# Mutating a minibinder against RlpA

The target is the endolytic peptidoglycan transglycosylase RlpA from Pseudolabrys sp. Root1462.

Target sequence: MTGLIGGATSESGIASTYAGGLTASGEKARPGGASAAHRSIAFGTMVRVTNRANGKSVIVRINDRGPFVRGRIIDLMPATARKLGFSGLTPVTIVIVSLP

Starting binder: DPEKRRFRRLLRRMLRRARRVLRRARRVLRRDPDDKKARQQVRIVHAQLRVVEKMRKAAADEPDPDYEAMIAFLEMFIAWLDAQ

Computed backbone of the complex, before any changes:
């Protein structure tokens, strides 16, 4: 069973960014990559992240844990934040699009 | 702050458990460097300690750290450590 915590198909909250490095899955997250951190979604899950401020979307792969700040649900690579058109924080909806 | 105190207690408990698992896994690896289970135990513990460092930074630097989420993570990790 690949993670049940993301069992609901969508979740809304705040996205932030981080620099990456060695992740909870054992993989390295590169700032130019398309990986992301979530508190509980199973590693390898693909999610669509939609920036609610502008409607832009990207698909990312969960390979890390966090963030641990109230209201934040996903931590993205800087390159992904650029594609989504934000810096700092943005409201997002995430939708699971495939399981590992 | 009761949540912050509980977070700190669980953090200490997690660290003691993690040290025990690492010590045992490293002993196995001295005898058999190719032991897959012990290699994976070391890898997992180090990766989870990196997540804990993200928690420490959030607790120190952010105005609204989510101690409930941190506690939930630590409880799951302690349960995993105890099963090793």
């Amino acid at each position: 069973m690949t993670g049940l915590i993301g069992g609901a198909t969508s979740e809304s909250g705040i996205a932030s960014t981080y620099a990456g490095g060695l992740t909870a899955s054992g993989e390295k997250a590169r700032p130019g990559g398309a990986s992301a951190a979530h508190r509980s979604i199973a590693f390898g899950t693909m999610v669509r992240v939609t920036n609610r401020a502008n409607g832009k979307s990207v698909i990312v792969r969960i390979n890390d844990r966090g963030p641990f700040v109230r209201g934040r649900i996903i931590d993205l690579m800087p390159a992904t934040a650029r594609k989504l058109g934000f810096s700092g924080l943005t409201p997002v909806t995430i939708v699971i699009v495939s399981l590992p | 702050d009761p949540e912050k105190r509980r977070f700190r207690r669980l953090l200490r408990r997690m660290l003691r458990r993690a040290r025990r698992v690492l010590r045992r896994a490293r002993r196995v690896l001295r005898r058999d460097p190719d032991d897959k289970k012990a290699r994976q135990q070391v890898r997992i513990v180090h990766a989870q300690l990196r997540v804990v460092e993200k928690m420490r930074k959030a607790a120190a630097d952010e105005p609204d750290p989510d101690y409930e989420a941190m506690i939930a993570f630590l409880e799951m990790f302690i349960a995993w450590l105890d099963a090793q």

All structures and outcomes here are computed predictions, and none has been tested by experiment.

(1) The first candidate puts R43Q+K54Y into the starting binder, our initial template. Binder R43 grazes target G26, while K54 lies against target Y18, forms a salt bridge with target D64 and hydrogen-bonds to the target's R65 backbone. Predicted affinity falls sharply, so the template stays. Q43 bonds to the target's G26 backbone, and Y54 turns to target P67, F68 and D75. Losing the charge pair is a likely cost, though neither mutation is tested alone.

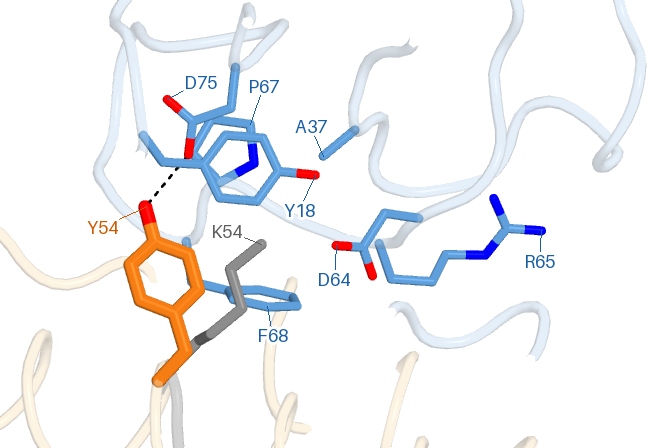
K54Y near target Y18, D64, R65 and F68, with the old side chain gray, the new one orange and target residues blue. In every panel, a dashed line is a polar contact in that particular model; the text follows the consensus of the predictions, so the two can differ.

(2) E62K+D64S alters the binder's loop, where E62 pairs with target R72 and binder D64 with target R70. Predicted affinity is essentially unchanged, and neither mutation is kept. Both salt bridges go, and K62 sits near a like charge. Packing against target V69 and the backbone hydrogen bond to R70 survive, and may matter more than the charges.

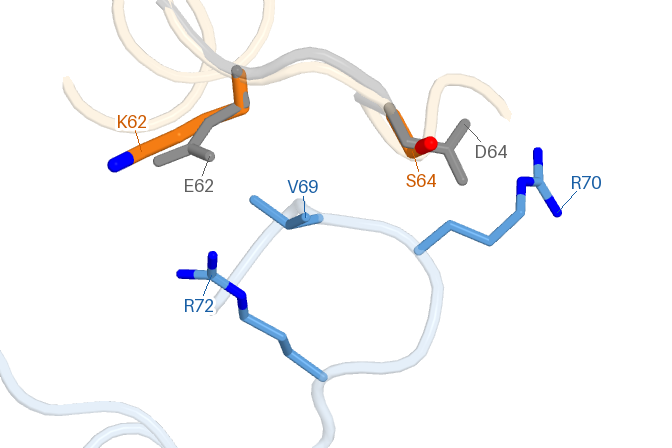
E62K+D64S beside target V69, R70 and R72.

(3) V28A+Q40R changes residues in the first and second helices that have no lasting contact with the target. The pair is predicted to stabilize the complex, and this candidate becomes the template. Neither new residue engages the target, so contacts do not explain the gain.

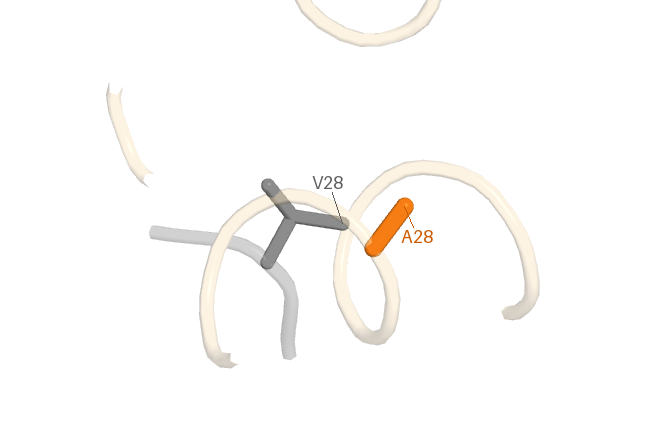
V28A, with no target residue close enough to draw.

(4) E3I replaces a first-helix glutamate that pairs with target R70. The candidate is expected to be a weaker binder and is dropped. Isoleucine cannot keep that salt bridge, which may explain the decline, although binder E68 picks up R70. Binder R50 also loses its bond to the target's T23 backbone.

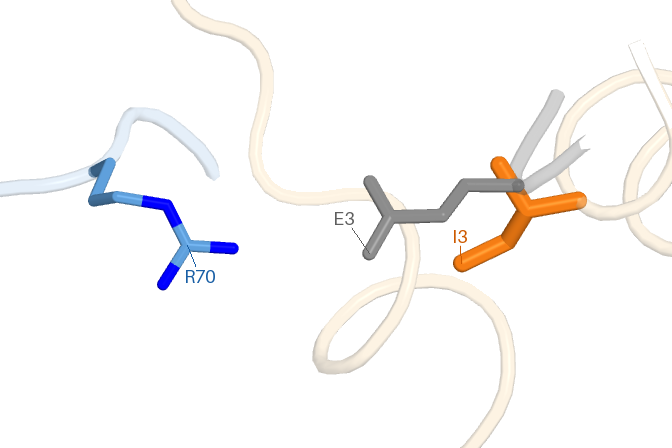
E3I and target R70.

(5) R50K+D66E preserves both charges. Binder R50 touches target L22 and T23; D66, in the loop, pairs with target R39 and lies along target F68, V69 and R70. Predicted affinity decreases, and the template stands. K50 loses the T23 hydrogen bond, while the longer E66 switches its salt bridge to R70, which binder E3 gives up. Side-chain geometry appears to count as well as charge.

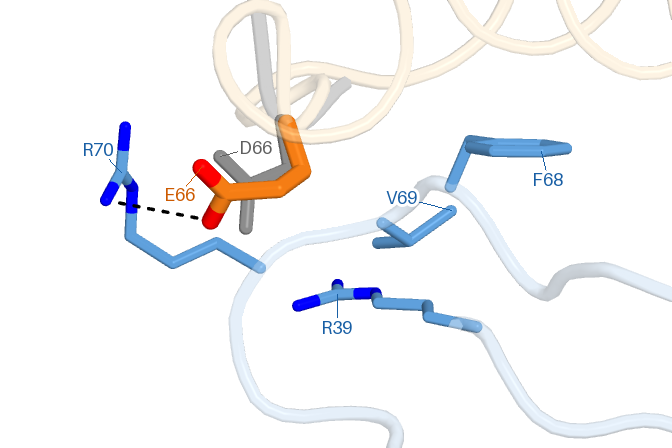
D66E among target R39, F68, V69 and R70.

(6) A47V+M76I enlarges a second-helix alanine that brushes target A24 and swaps a third-helix methionine with no steady contact. The candidate is level with the template by the score and is not adopted. V47 reaches target F43, I76 stays unengaged, and binder K54 loses its backbone bond to target R65, so gain and loss may cancel.

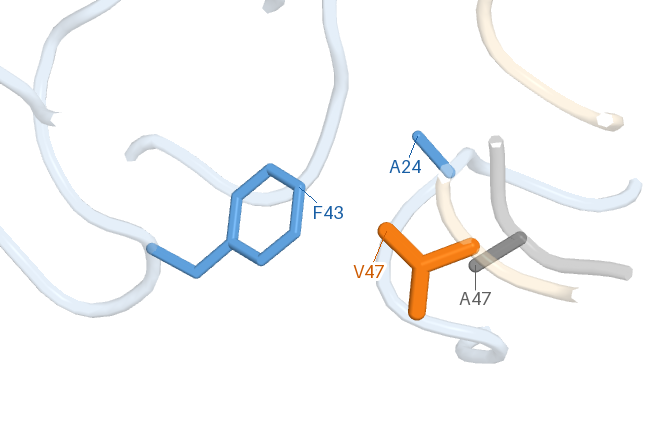
A47V near target A24 and F43.

(7) E3D+V51F shortens the acid paired with target R70 and enlarges a second-helix valine resting on target R65 and F68. This is predicted to destabilize the complex severely and is discarded. No reliable binding arrangement emerges. The phenyl ring may be too large for the valine's space, but E3D could also contribute.

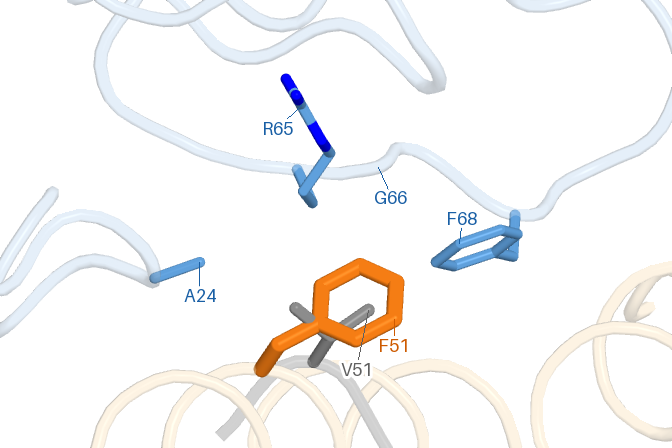
V51F with target A24, R65, G66 and F68.

(8) K54R+M76E changes the lysine contacting target D64, R65 and F68, along with the unengaged methionine. Predicted affinity rises, and both mutations enter the template. R54 keeps the salt bridge and backbone bond and lies against target Y18, while binder A47, Q48 and V51 gain contacts at target L22 and A24. E76 finds no steady partner. Arginine's flat, charged end plausibly suits a site with both an acid and a ring, though its effect is not isolated.

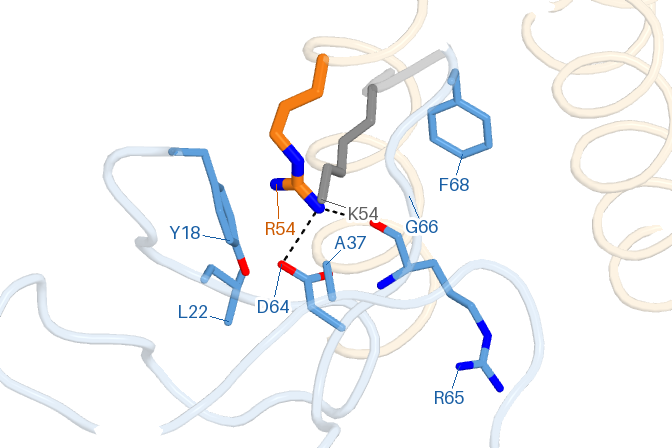
K54R among target Y18, D64, R65 and F68.

(9) In A47L+D64I, the alanine sits against target L22 and A24, and the loop aspartate pairs with target R70. The candidate is inferior by the score and is set aside. L47 adds target G26 and I64 loses its salt bridge, while binder R54 leaves target Y18 and F73 leaves target F68. Since candidate 2 tolerates losing that bridge, added bulk at either position is the likelier cause.

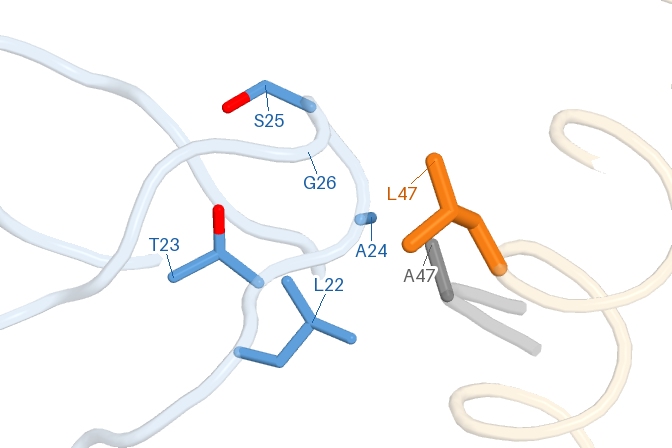
A47L along target L22 through G26.

(10) A47L+R54V combines the same leucine with replacement of the arginine that holds target Y18, D64 and R65. Predicted affinity falls steeply, and the template is retained. The binder shifts, bringing L47 to target F43 and V54 to target F68. Valine can supply neither of arginine's polar interactions, which probably accounts for part of the loss.

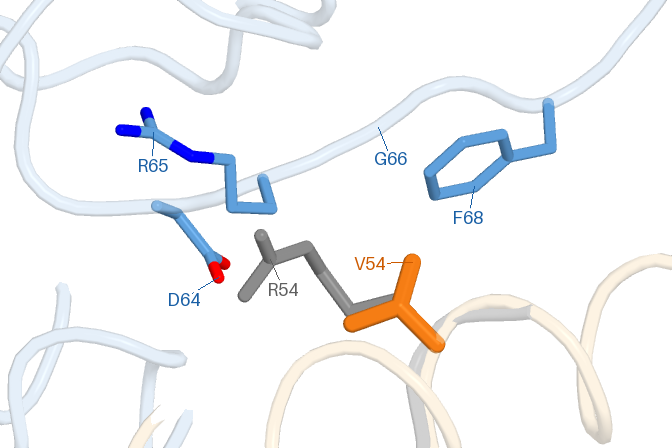
R54V near target D64, R65 and F68, with the old binder laid onto the new pose.

(11) A69W replaces a third-helix alanine that rests against target R39. It is predicted to destabilize the complex and is not kept. Tryptophan adds contact with target F68, but the binder moves, and its A47 and Q48 lose their hold around target L22 and A24. The large ring seems to gain locally at the expense of the overall fit.

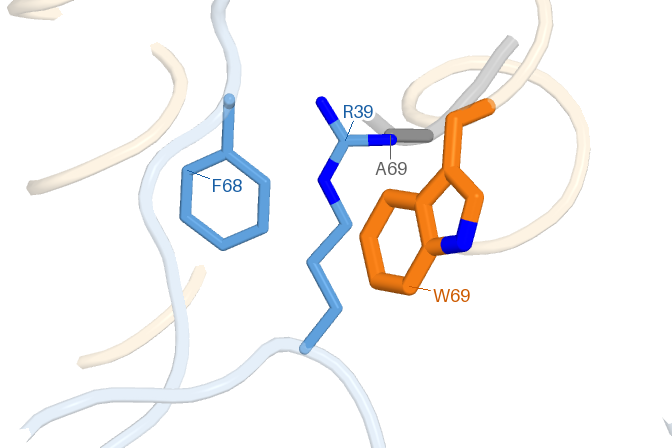
A69W beside target R39 and F68.

(12) A47I+D66R enlarges the alanine facing target L22 and A24 and reverses the charge paired with target R39. The result is expected to be a much weaker binder and is rejected. Its placement on the target is uncertain. Repulsion from target R39 and R70 is a reasonable guess, possibly compounded by crowding from isoleucine.

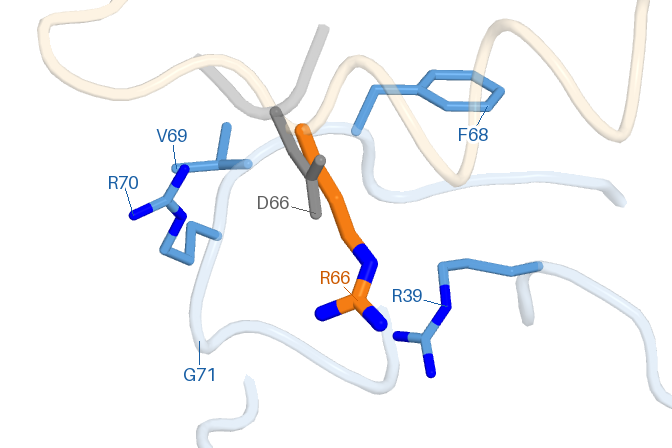
D66R with target R39, F68, V69 and R70.

(13) A47G removes the methyl group that meets target L22 and A24. Predicted affinity increases, making this the new template. Glycine only skims target L22 to A24, and binder Q48 and V51 lose their A24 contacts, but binder E76 now pairs with target R65. A smaller residue may let the helices settle more favorably.

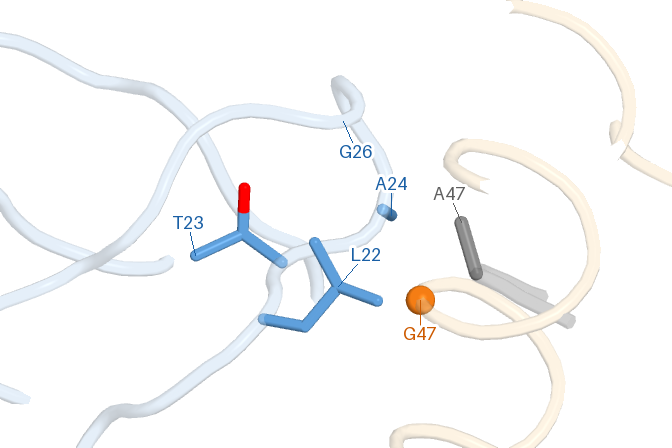
A47G facing target L22, T23, A24 and G26.

(14) R54S+F73P replaces the arginine at target Y18, D64 and R65, and a third-helix ring lying on target R65 and F68. Predicted affinity holds about steady, and the template stays. S54 merely brushes F68, while P73 keeps the ring's partners, though proline usually strains a helix. Binder R50 takes over the salt bridge to target D64, which may explain why losing R54 is tolerated here.

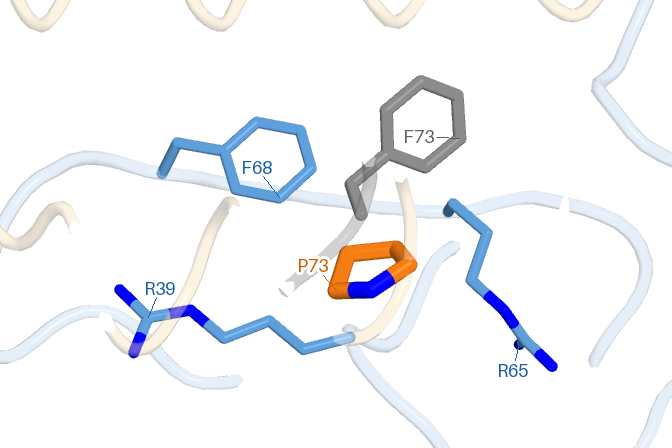
F73P near target R39, R65 and F68.

(15) V51R+M70A changes two hydrophobic residues covering target F68, with V51 also touching target R65. The candidate is far inferior by the score and is dropped. R51 pairs with target D64 and D75 and bonds to the R65 backbone, while binder R54 loses both of its polar contacts. A70 hardly reaches F68. The new charge pairs apparently cannot repay the displaced bonds and thinner hydrophobic cover.

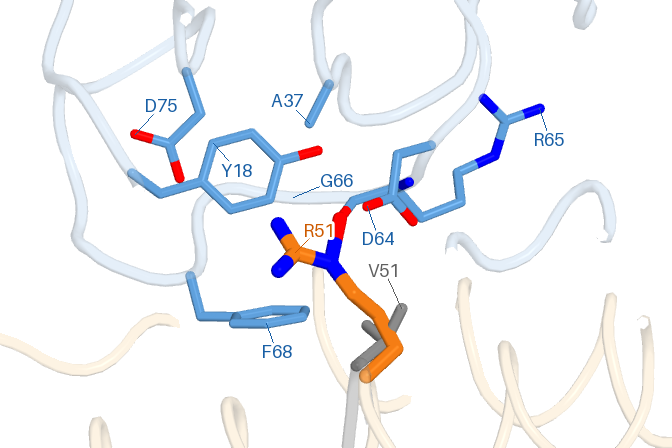
V51R among target D64, R65, F68 and D75.

(16) R50N shortens an arginine that leans on target L22 and bonds to the backbones of target G20 and L22. Predicted affinity scarcely moves, and the mutation is left out. Asparagine retains only the L22 hydrogen bond, suggesting the other contacts add little.

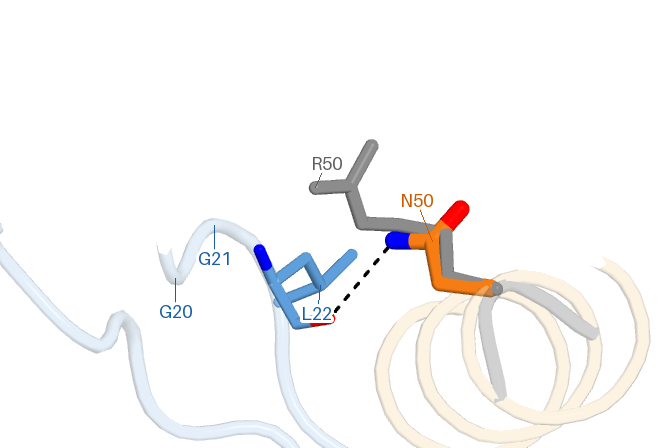
R50N beside target G20, G21 and L22.

(17) R43G+F73H changes the arginine bonded to the target's G26 backbone and the ring on target R65 and F68. The candidate is expected to bind about as well as the template, which remains. G43 loses the bond, H73 keeps both packing partners, and binder E76 loses its salt bridge. Neither polar contact looks essential.

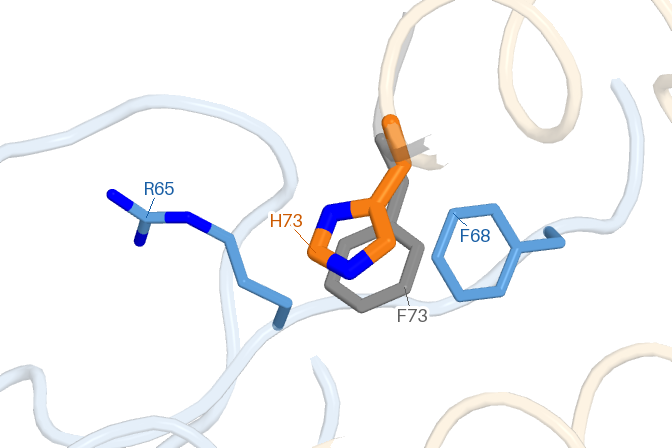
F73H against target R65 and F68.

(18) R39Q neutralizes the binder's own R39, a second-helix residue with no persistent target contact. It is predicted to leave the stability of the complex about the same and is not carried forward. Glutamine is equally unengaged, which probably explains the indifference.

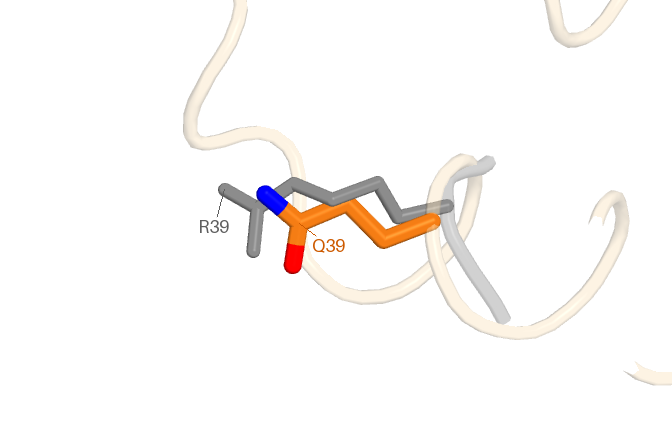
Binder R39Q, with no target residue near enough to show.

(19) H46M replaces a second-helix histidine that grazes target L22. By the score, the candidate is comparable to the template, which is kept. Methionine makes the same glancing contact, apparently too slight for its hydrophobicity to help.

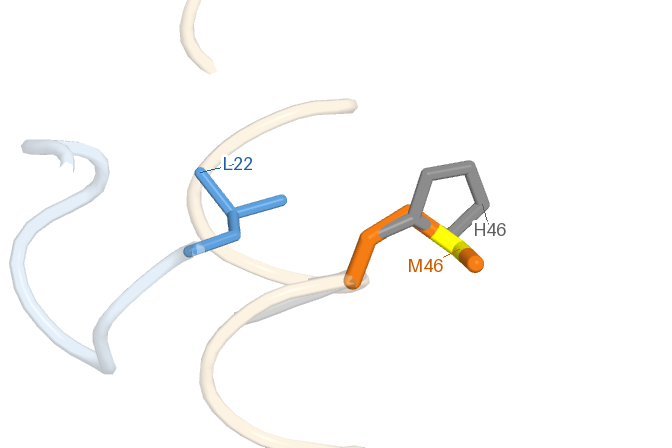
H46M near target L22.

The best design is candidate 13, carrying V28A+Q40R+A47G+K54R+M76E. Its predicted affinity is far above that of the starting binder, and its interface is modelled with confidence.

Final binder: DPEKRRFRRLLRRMLRRARRVLRRARRALRRDPDDKKARRQVRIVHGQLRVVERMRKAAADEPDPDYEAMIAFLEEFIAWLDAQ

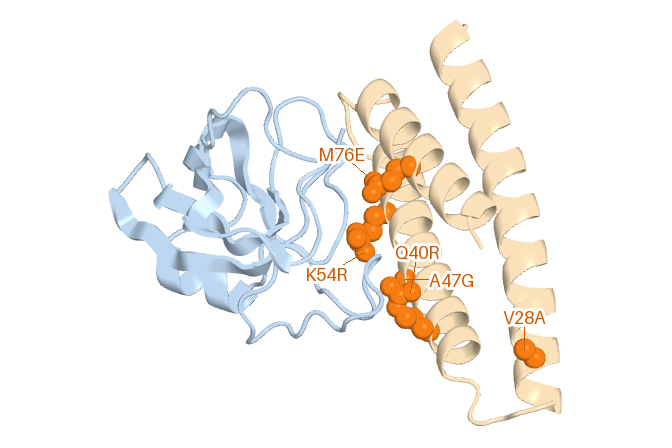
The final complex, with the target pale blue, the binder pale orange and side chains that differ from the start as orange spheres.

The predictions favor a binder that covers target F68 with hydrophobic side chains and places complementary charges around it. Binder V51, M55, M70 and F73 provide the cover, with some latitude at 73. Target D64 appears to want a positive partner, supplied in the best design by binder R54, which also engages target Y18 and R65. In the binder's loop, the favored arrangement has D66 paired with target R39 and backbone hydrogen bonds to target F68 and R70. Glycine is preferred at binder position 47, alanine over tryptophan at 69, and glutamate at 3.

Binder positions 39 and 46 tolerate the substitutions tried, 50 accepts asparagine, and the acids at 62 and 64 seem dispensable. The predictions argue against large side chains at binder positions 47, 51 and 69, positive charge at 51 or 66, and leaving target D64 unpaired, although most of these warnings rest on paired mutations.